Mutating a nanobody against oxidized purine nucleoside triphosphate hydrolase

Target hydrolase: MKQATLGFLIKRDENGKISEILLAMKKRGFGKGRINGTGGKVVSGEKIKDCVIRETQEEIAVTMIQPKKFGLIKFRFKYNENFNQDVHFYMCERWEGEPAESEEMKPRWYKIENIPYQKMWPDDKFWMPLFLRDKKITGKILFGENDLILENSIKSTD

Starting nanobody: QVQLQESGGGLVQAGGSLRLSCAASEHLPDDYAMGWFRQAPGKEREFVAAIEVYDGNTYYADSVKGRFTISRDNAKRTQYLQMSSLKPEDTAVYYCAAIIAASKFGLSFKVLYWGQGTQVTVSS

The two are predicted to dock like this:
């Protein structure tokens, strides 16, 4: 089963609640204009946590310090099972470096009430609100044709 | 409206090769990919291969890996599917498609435009 990571830098308010999240817009190529966290495919021999650290460094010039896993979502594709993958979700509250725009990505901090779901991937609205309330997430999304979501079992584990 | 025209289909013996082409009527934006899907009689349409317009990354169904190669000539607005080591199970109508990403890893596709299809028949 193919493995991938998705990572998010966060800030908390004085009450310890998540108040801001760093998201980045893809500037070029396939998926251009979509807003996402950092991450990518886990390469052979790489630990999953090391993948999210490496991809975040490459994409926004930030080295995550002790990223914490908050979820696992199984992406399944009815008409192309070769794209089936498990995505491991990480958050990070401490990092070295400053988020920087690159040729590929344009990062921006968002207050949680201003997250632009319409510019994000269609599944994000099902798990992002749970994560932002500090919930651990799990589940499966089954895609059909034309990004149609056929099944969605995303839920909190706490 | 983008129109896609396939060519290169036909009859070939098992073990043989064919090259499919797909020409687009207009220049495609860099956030597109071009793909091939196929449909055998009595079966659902399935993904075969895709190539990203901007980055040139390629994707293959497991059933065709190592036998099929997708490529693109951006100047001609044309993509190619080189099919080698053909098997009777590759017999299908092959459709060219223009697609955009539907997932954050470019692995789910939304088809914007379909070609009309070209028949490939592999005899044993």
């Amino acid at each position: 089963m193919k493995q991938a990571t998705l990572g998010f830098l966060i800030k908390r308010d004085e009450n310890g609640k998540i108040s801001e999240i760093l998201l980045a817009m893809k500037k070029r190529g396939f998926g251009k204009g979509r807003i996402n966290g950092t991450g990518g495919k886990v390469v052979s021999g790489e630990k999953i946590k090391d993948c999210v650290i490496r991809e975040t460094q490459e994409e926004i010039a930030v080295t995550m310090i002790q990223p914490k896993k908050f979820g696992l979502i199984k992406f399944r594709f009815k008409y192309n099972e070769n794209f089936n993958q498990d995505v491991h979700f990480y958050m990070c509250e401490r990092w070295e470096g400053e988020p920087a725009e690159s040729e590929e990505m344009k990062p921006r901090w968002y207050k949680i009430e201003n997250i632009p779901y319409q510019k994000m991937w269609p599944d994000d609205k099902f798990w992002m609100p749970l994560f932002l309330r500090d919930k651990k997430i799990t589940g499966k999304i089954l895609f059909g044709e034309n990004d149609l979501i056929l099944e969605n079992s995303i839920k909190s584990t706490d | 409206q983008v129109q896609l025209q396939e060519s290169g289909g036909g009859l070939v013996q098992a073990g043989g090769s064919l090259r499919l082409s797909c020409a687009a009527s207009e220049h495609l934006p860099d956030d597109y990919a071009m793909g091939w899907f196929r449909q055998a009689p009595g079966k659902e349409r399935e993904f075969v291969a895709a190539i990203e317009v901007y980055d040139g990354n390629t994707y293959y169904a497991d059933s065709v890996k190592g036998r099929f190669t997708i490529s693109r000539d951006n100047a001609k607005r044309t993509q190619y599917l080189q099919m080698s080591s053909l098997k009777p199970e590759d017999t299908a109508v092959y459709y060219c498609a223009a697609i955009i990403a539907a997932s954050k890893f470019g692995l789910s596709f939304k088809v914007l435009y379909w070609g009309q299809g070209t028949q490939v028949t592999v005899s044993s």

The site on the target combines aromatic residues, including Phe30, Phe77, Phe83 and Trp121, with polar ones such as Asn80 and Asn146 and the acidic pair Asp123 and Asp124. The nanobody, or binder, meets it with all three CDR loops and part of its framework. Numbering runs sequentially along each chain, without an antibody scheme. All structures and binding changes here are computational predictions, unconfirmed by measurement.

Does the L107G variant, mutated in CDR3, outperform the starting nanobody at binding?

Prediction: Yes, it is expected to outperform it by a wide margin. Leu107 rests against the target's Phe83, whereas Gly107 forms a backbone hydrogen bond to the target's Asn80. The binder's Ser103 also gains contact with target Phe77 and Phe143, and its Ser108 bonds to the backbone of target Asn146. Glycine's backbone freedom may let the whole loop settle better. This variant becomes the reference, the best design so far, on which further mutations are made.

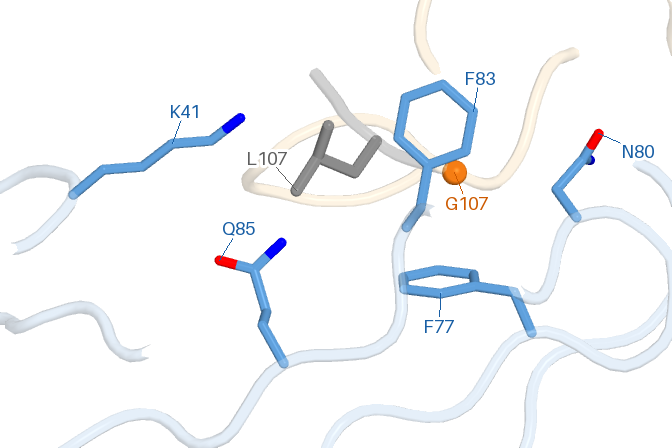
L107G beside target Phe77, Asn80 and Phe83, with the old side chain gray, the new residue orange and the target's residues blue. Dashes in these pictures mark polar contacts in a single prediction; the text counts only contacts that most of the models share.

How would F109W, in CDR3, change the binder's engagement with the target?

Prediction: It leaves modelled engagement about the same. Phe109 lies against the target's Phe30, while the larger Trp109 meets target Asn80 and Phe83 instead. Both keep a backbone hydrogen bond with target Asn146. The exchange appears roughly even, and the reference retains Phe109.

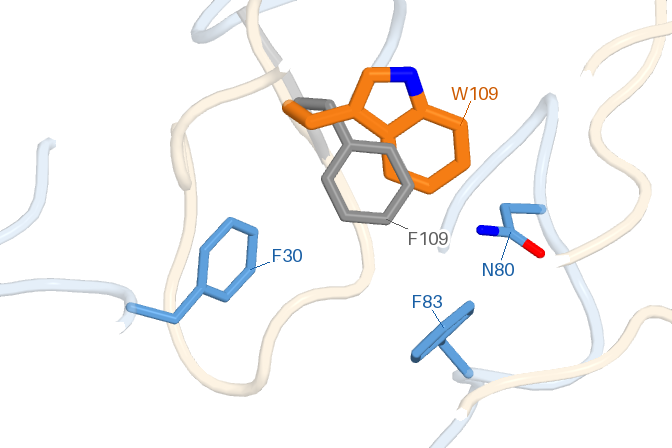
F109W with target Phe30, Asn80 and Phe83.

Can S103L, in CDR3, be regarded as beneficial for engagement of the target?

Prediction: No, it is predicted to be severely detrimental. Ser103 fits against the target's Phe77 and Phe143, but the leucine variant cannot be placed reliably, so its contacts are unknown. Although leucine often suits aromatic neighbors, this spot may be too tight for it.

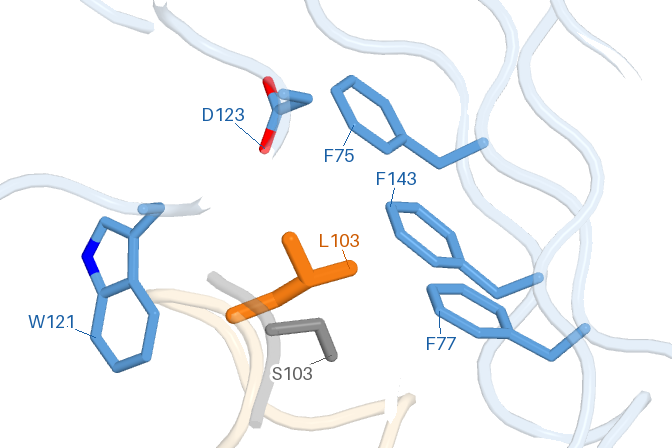
S103L with target Phe75, Phe77 and Phe143.

Would the CDR3 variant G106T be preferred over the reference for engaging the target?

Prediction: No, the reference is expected to bind better. Gly106 only grazes target Phe77 and Phe83, and Thr106 has similarly faint contact with target Phe30 and Phe83. Meanwhile, the binder's Ser103 loses its packing against Phe77. A side chain here seems to disturb the loop for little return.

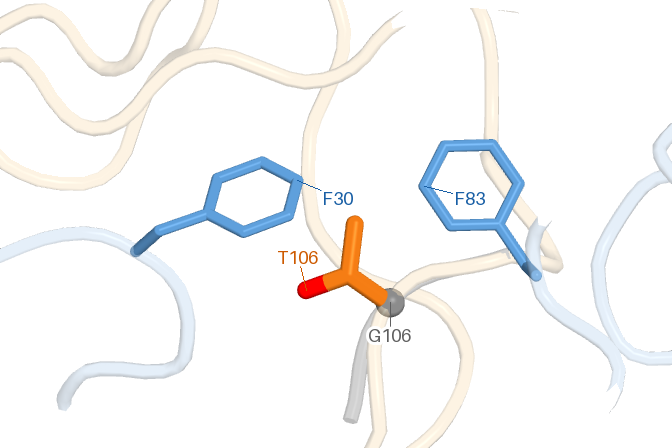
G106T near target Phe30 and Phe83.

Does the G107F variant outperform the reference at binding?

Prediction: No, it is computed to underperform. Phe107 leans on the target's Phe83 but gives up glycine's hydrogen bond to target Asn80. Although the binder's Lys110 reaches target Asn146, its Ser103, Phe105 and Phe109 lose contact with target Phe77, Gln85 and Phe30, respectively. The aromatic contact apparently cannot repay the disruption along CDR3.

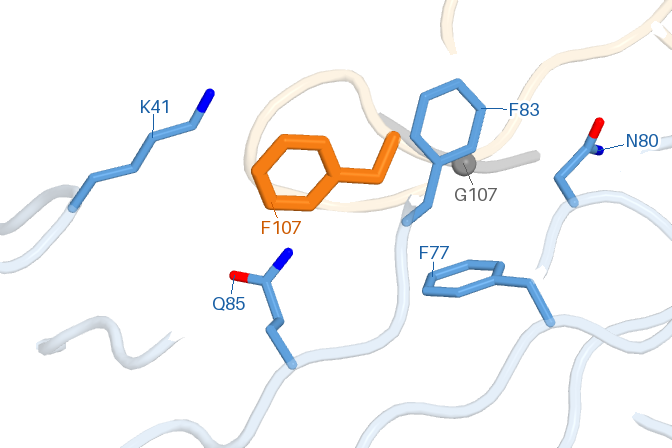
G107F with target Phe77, Asn80, Phe83 and Gln85.

How would K104P and G107L together, both in CDR3, change engagement with the target?

Prediction: They weaken modelled engagement. Lys104 lies along target Leu6, Phe75 and Trp121 and forms salt bridges with Asp123 and Asp124; the short, uncharged Pro104 keeps only Trp121. Leu107 touches target Phe77, Phe83 and Gln85 but lacks the bond to Asn80. Either mutation could be costly, and this pair does not separate their shares.

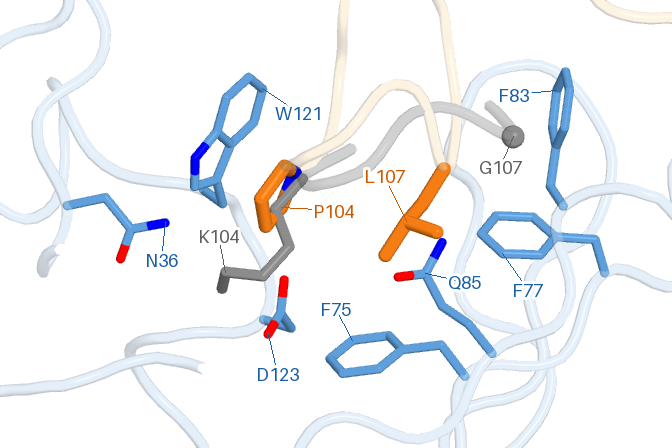
K104P and G107L with target Phe77, Phe83, Trp121 and Asp123.

Can A101I, in CDR3, be regarded as beneficial for engagement of the target?

Prediction: No, it is expected to be highly detrimental. Ala101 nestles against the target's Phe30 and Trp121, and with isoleucine no trustworthy arrangement of the complex emerges. A bulky side chain that branches next to the backbone may be the wrong shape for this space.

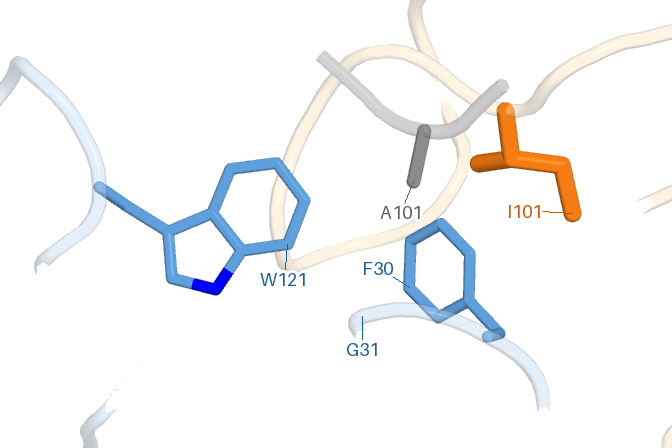
A101I beside target Phe30, Gly31 and Trp121.

Would the S103M variant be preferred over the reference for engaging the target?

Prediction: No, the reference is predicted to bind better. Met103 keeps serine's contacts with target Phe77 and Phe143 and adds Phe75, but the binder's Lys104 loses its salt bridges to target Asp123 and Asp124. Flexible methionine does less harm than leucine, yet both results suggest that extra bulk here crowds the loop.

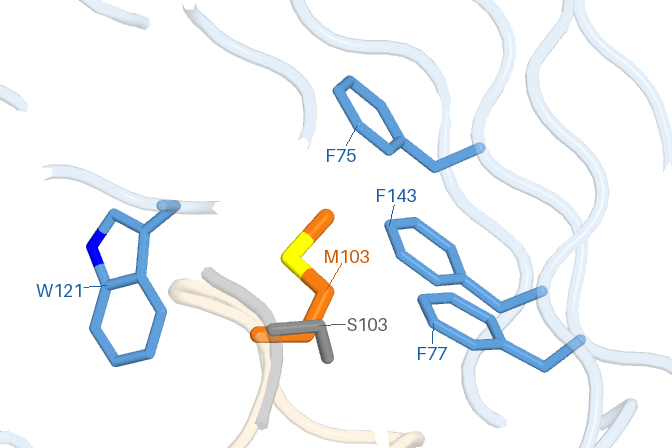
S103M among target Phe75, Phe77, Trp121 and Phe143.

Does the G107S variant outperform the reference at binding?

Prediction: No, its computed binding is far poorer. Gly107 bonds through its backbone to target Asn80, whereas the serine variant has no dependable bound structure to inspect. Since small serine fares badly, as do leucine and phenylalanine, the position probably needs a backbone shape that glycine adopts most easily.

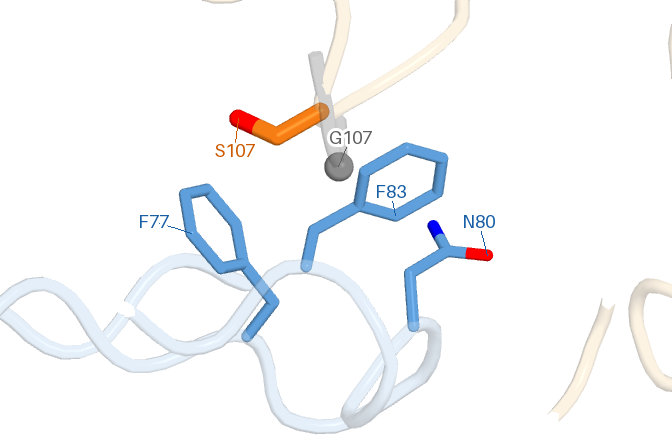
G107S with target Phe77, Asn80 and Phe83.

How would A101P change the binder's engagement with the target?

Prediction: It strengthens modelled engagement. Pro101 keeps alanine's contacts with target Phe30 and Trp121 and adds Gly31. The binder's Phe105 and Ser108 gain hydrogen bonds to target Gln85 and Gly144, respectively, while its Lys104 meets target Asn36 but loses its salt bridges. Unlike isoleucine, proline's compact ring may fill the space while steadying the loop. This variant becomes the reference.

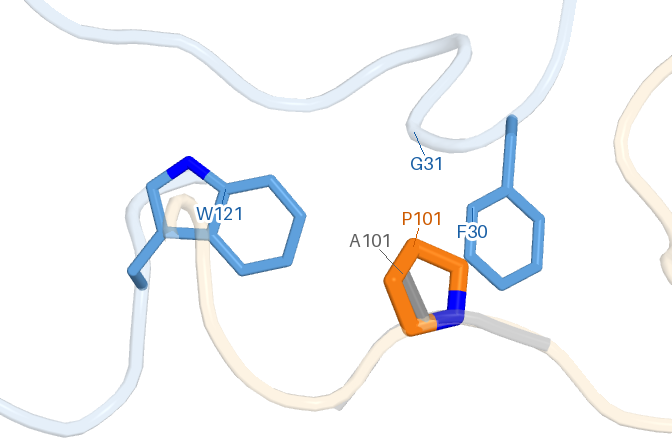
A101P beside target Phe30, Gly31 and Trp121.

Can the CDR3 pair G106K and F109W be regarded as beneficial for engagement?

Prediction: No, it is predicted to be detrimental. Where glycine makes little contact, Lys106 presses against target Phe30 and Phe83. Trp109 keeps target Phe30 and adds Asn80 and Phe83, but loses the backbone bond with Asn146. The binder's Asp55 also comes near the like-charged target Glu104. F109W alone is neutral on the earlier reference, which casts suspicion on G106K without isolating it.

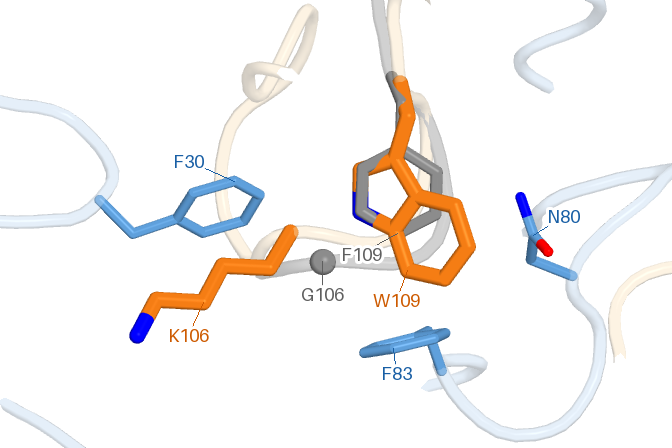
G106K and F109W with target Phe30, Asn80 and Phe83.

Would the CDR3 variant F105G be preferred over the reference for engaging the target?

Prediction: No, the reference is expected to bind far better. Phe105 sits against target Phe75, Gln85 and Val87, with a backbone hydrogen bond to Gln85. Gly105 merely brushes target Phe83 and Gln85, and the binder's Val111 loses its bond to target Asn146. Removing the ring probably leaves a largely hydrophobic pocket unfilled.

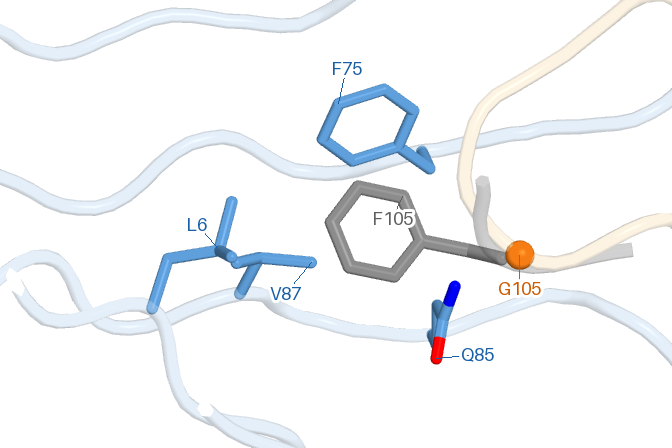
F105G with target Leu6, Phe75, Gln85 and Val87.

Does the variant combining Y59I in CDR2 with K104R in CDR3 outperform the reference at binding?

Prediction: Yes, it is computed to outperform it. Ile59 touches target Phe83, as tyrosine does. Arg104 keeps lysine's packing with target Leu6, Asn36 and Trp121, and adds a hydrogen bond to Asn36 and salt bridges to Asp123 and Asp124, though the binder's Phe105 loses its bond to target Gln85. Arginine's broad, charged tip plausibly suits this acidic pocket, but neither mutation is tested alone. Both enter the reference.

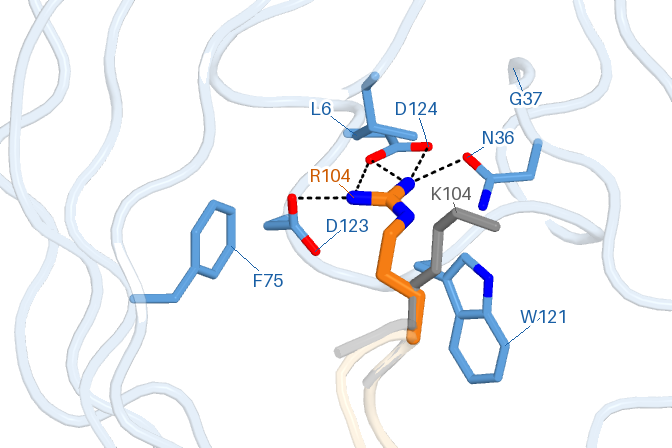
K104R with target Asn36, Trp121, Asp123 and Asp124.

How would Y32F, in CDR1, change the binder's engagement with the target?

Prediction: It leaves expected engagement essentially unchanged. Tyr32 and Phe32 each just skim the target's Phe30, so the hydroxyl group seems to matter little. The reference keeps tyrosine.

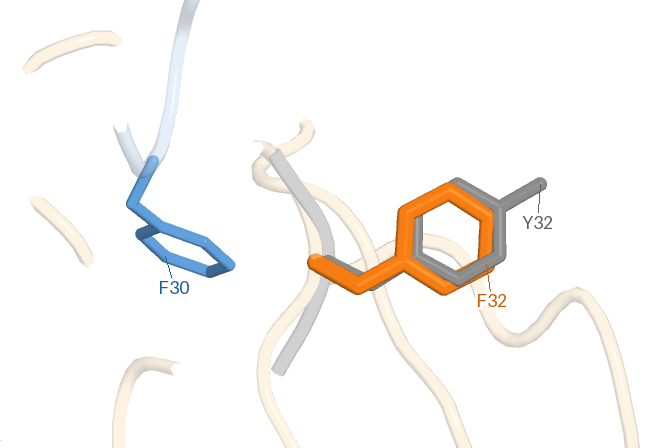
Y32F near target Phe30.

Can I99L, in CDR3, be regarded as beneficial for engagement of the target?

Prediction: No, it is modelled as detrimental. Ile99 and Leu99 both rest on the target's Phe30, so the contacts do not explain the difference. The reference keeps isoleucine.

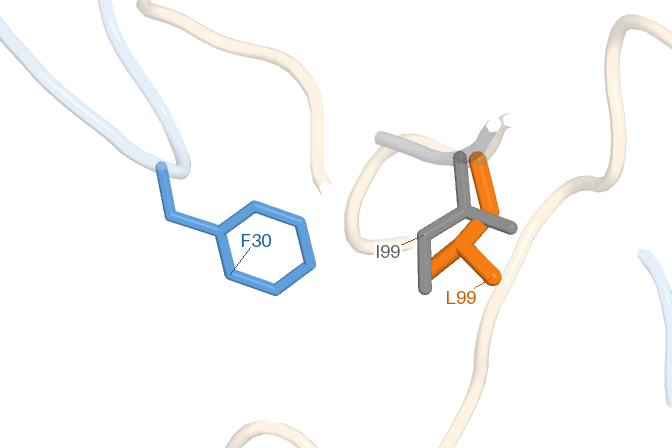
I99L beside target Phe30.

The best design overall carries Y59I, A101P, K104R and L107G. It is predicted to bind far better than the starting nanobody, and its interface is modelled with confidence.

Final nanobody: QVQLQESGGGLVQAGGSLRLSCAASEHLPDDYAMGWFRQAPGKEREFVAAIEVYDGNTIYADSVKGRFTISRDNAKRTQYLQMSSLKPEDTAVYYCAAIIPASRFGGSFKVLYWGQGTQVTVSS

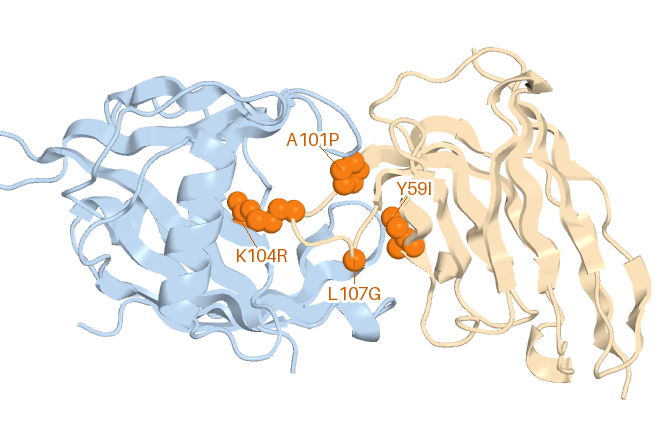
The whole final complex, with the target pale blue, the binder pale orange and the side chains that differ from the start as orange spheres.

Against this target, the predictions favor an interface carried mainly by CDR3. They favor isoleucine at binder position 99 and compact proline at 101 against target Phe30, small serine at 103 beside target Phe77 and Phe143, and a phenylalanine ring at 105 against target Phe75 and Val87. At binder position 104 they favor a long, positive side chain reaching target Asp123 and Asp124, with arginine preferred when accompanied by the binder's Ile59. Glycine is preferred at 106 and 107, in a stretch of the loop that hydrogen bonds to target Asn80, Gly144 and Asn146.

The aromatic swaps tried singly at binder positions 32 and 109 are tolerated without predicted gain. The changes to avoid are leucine at 99, isoleucine at 101, bulk at 103, loss of the ring at 105, and side chains at 106 or 107. Although the site is rich in aromatic residues, the predictions generally favor preserving the loop's fit over adding hydrophobic bulk.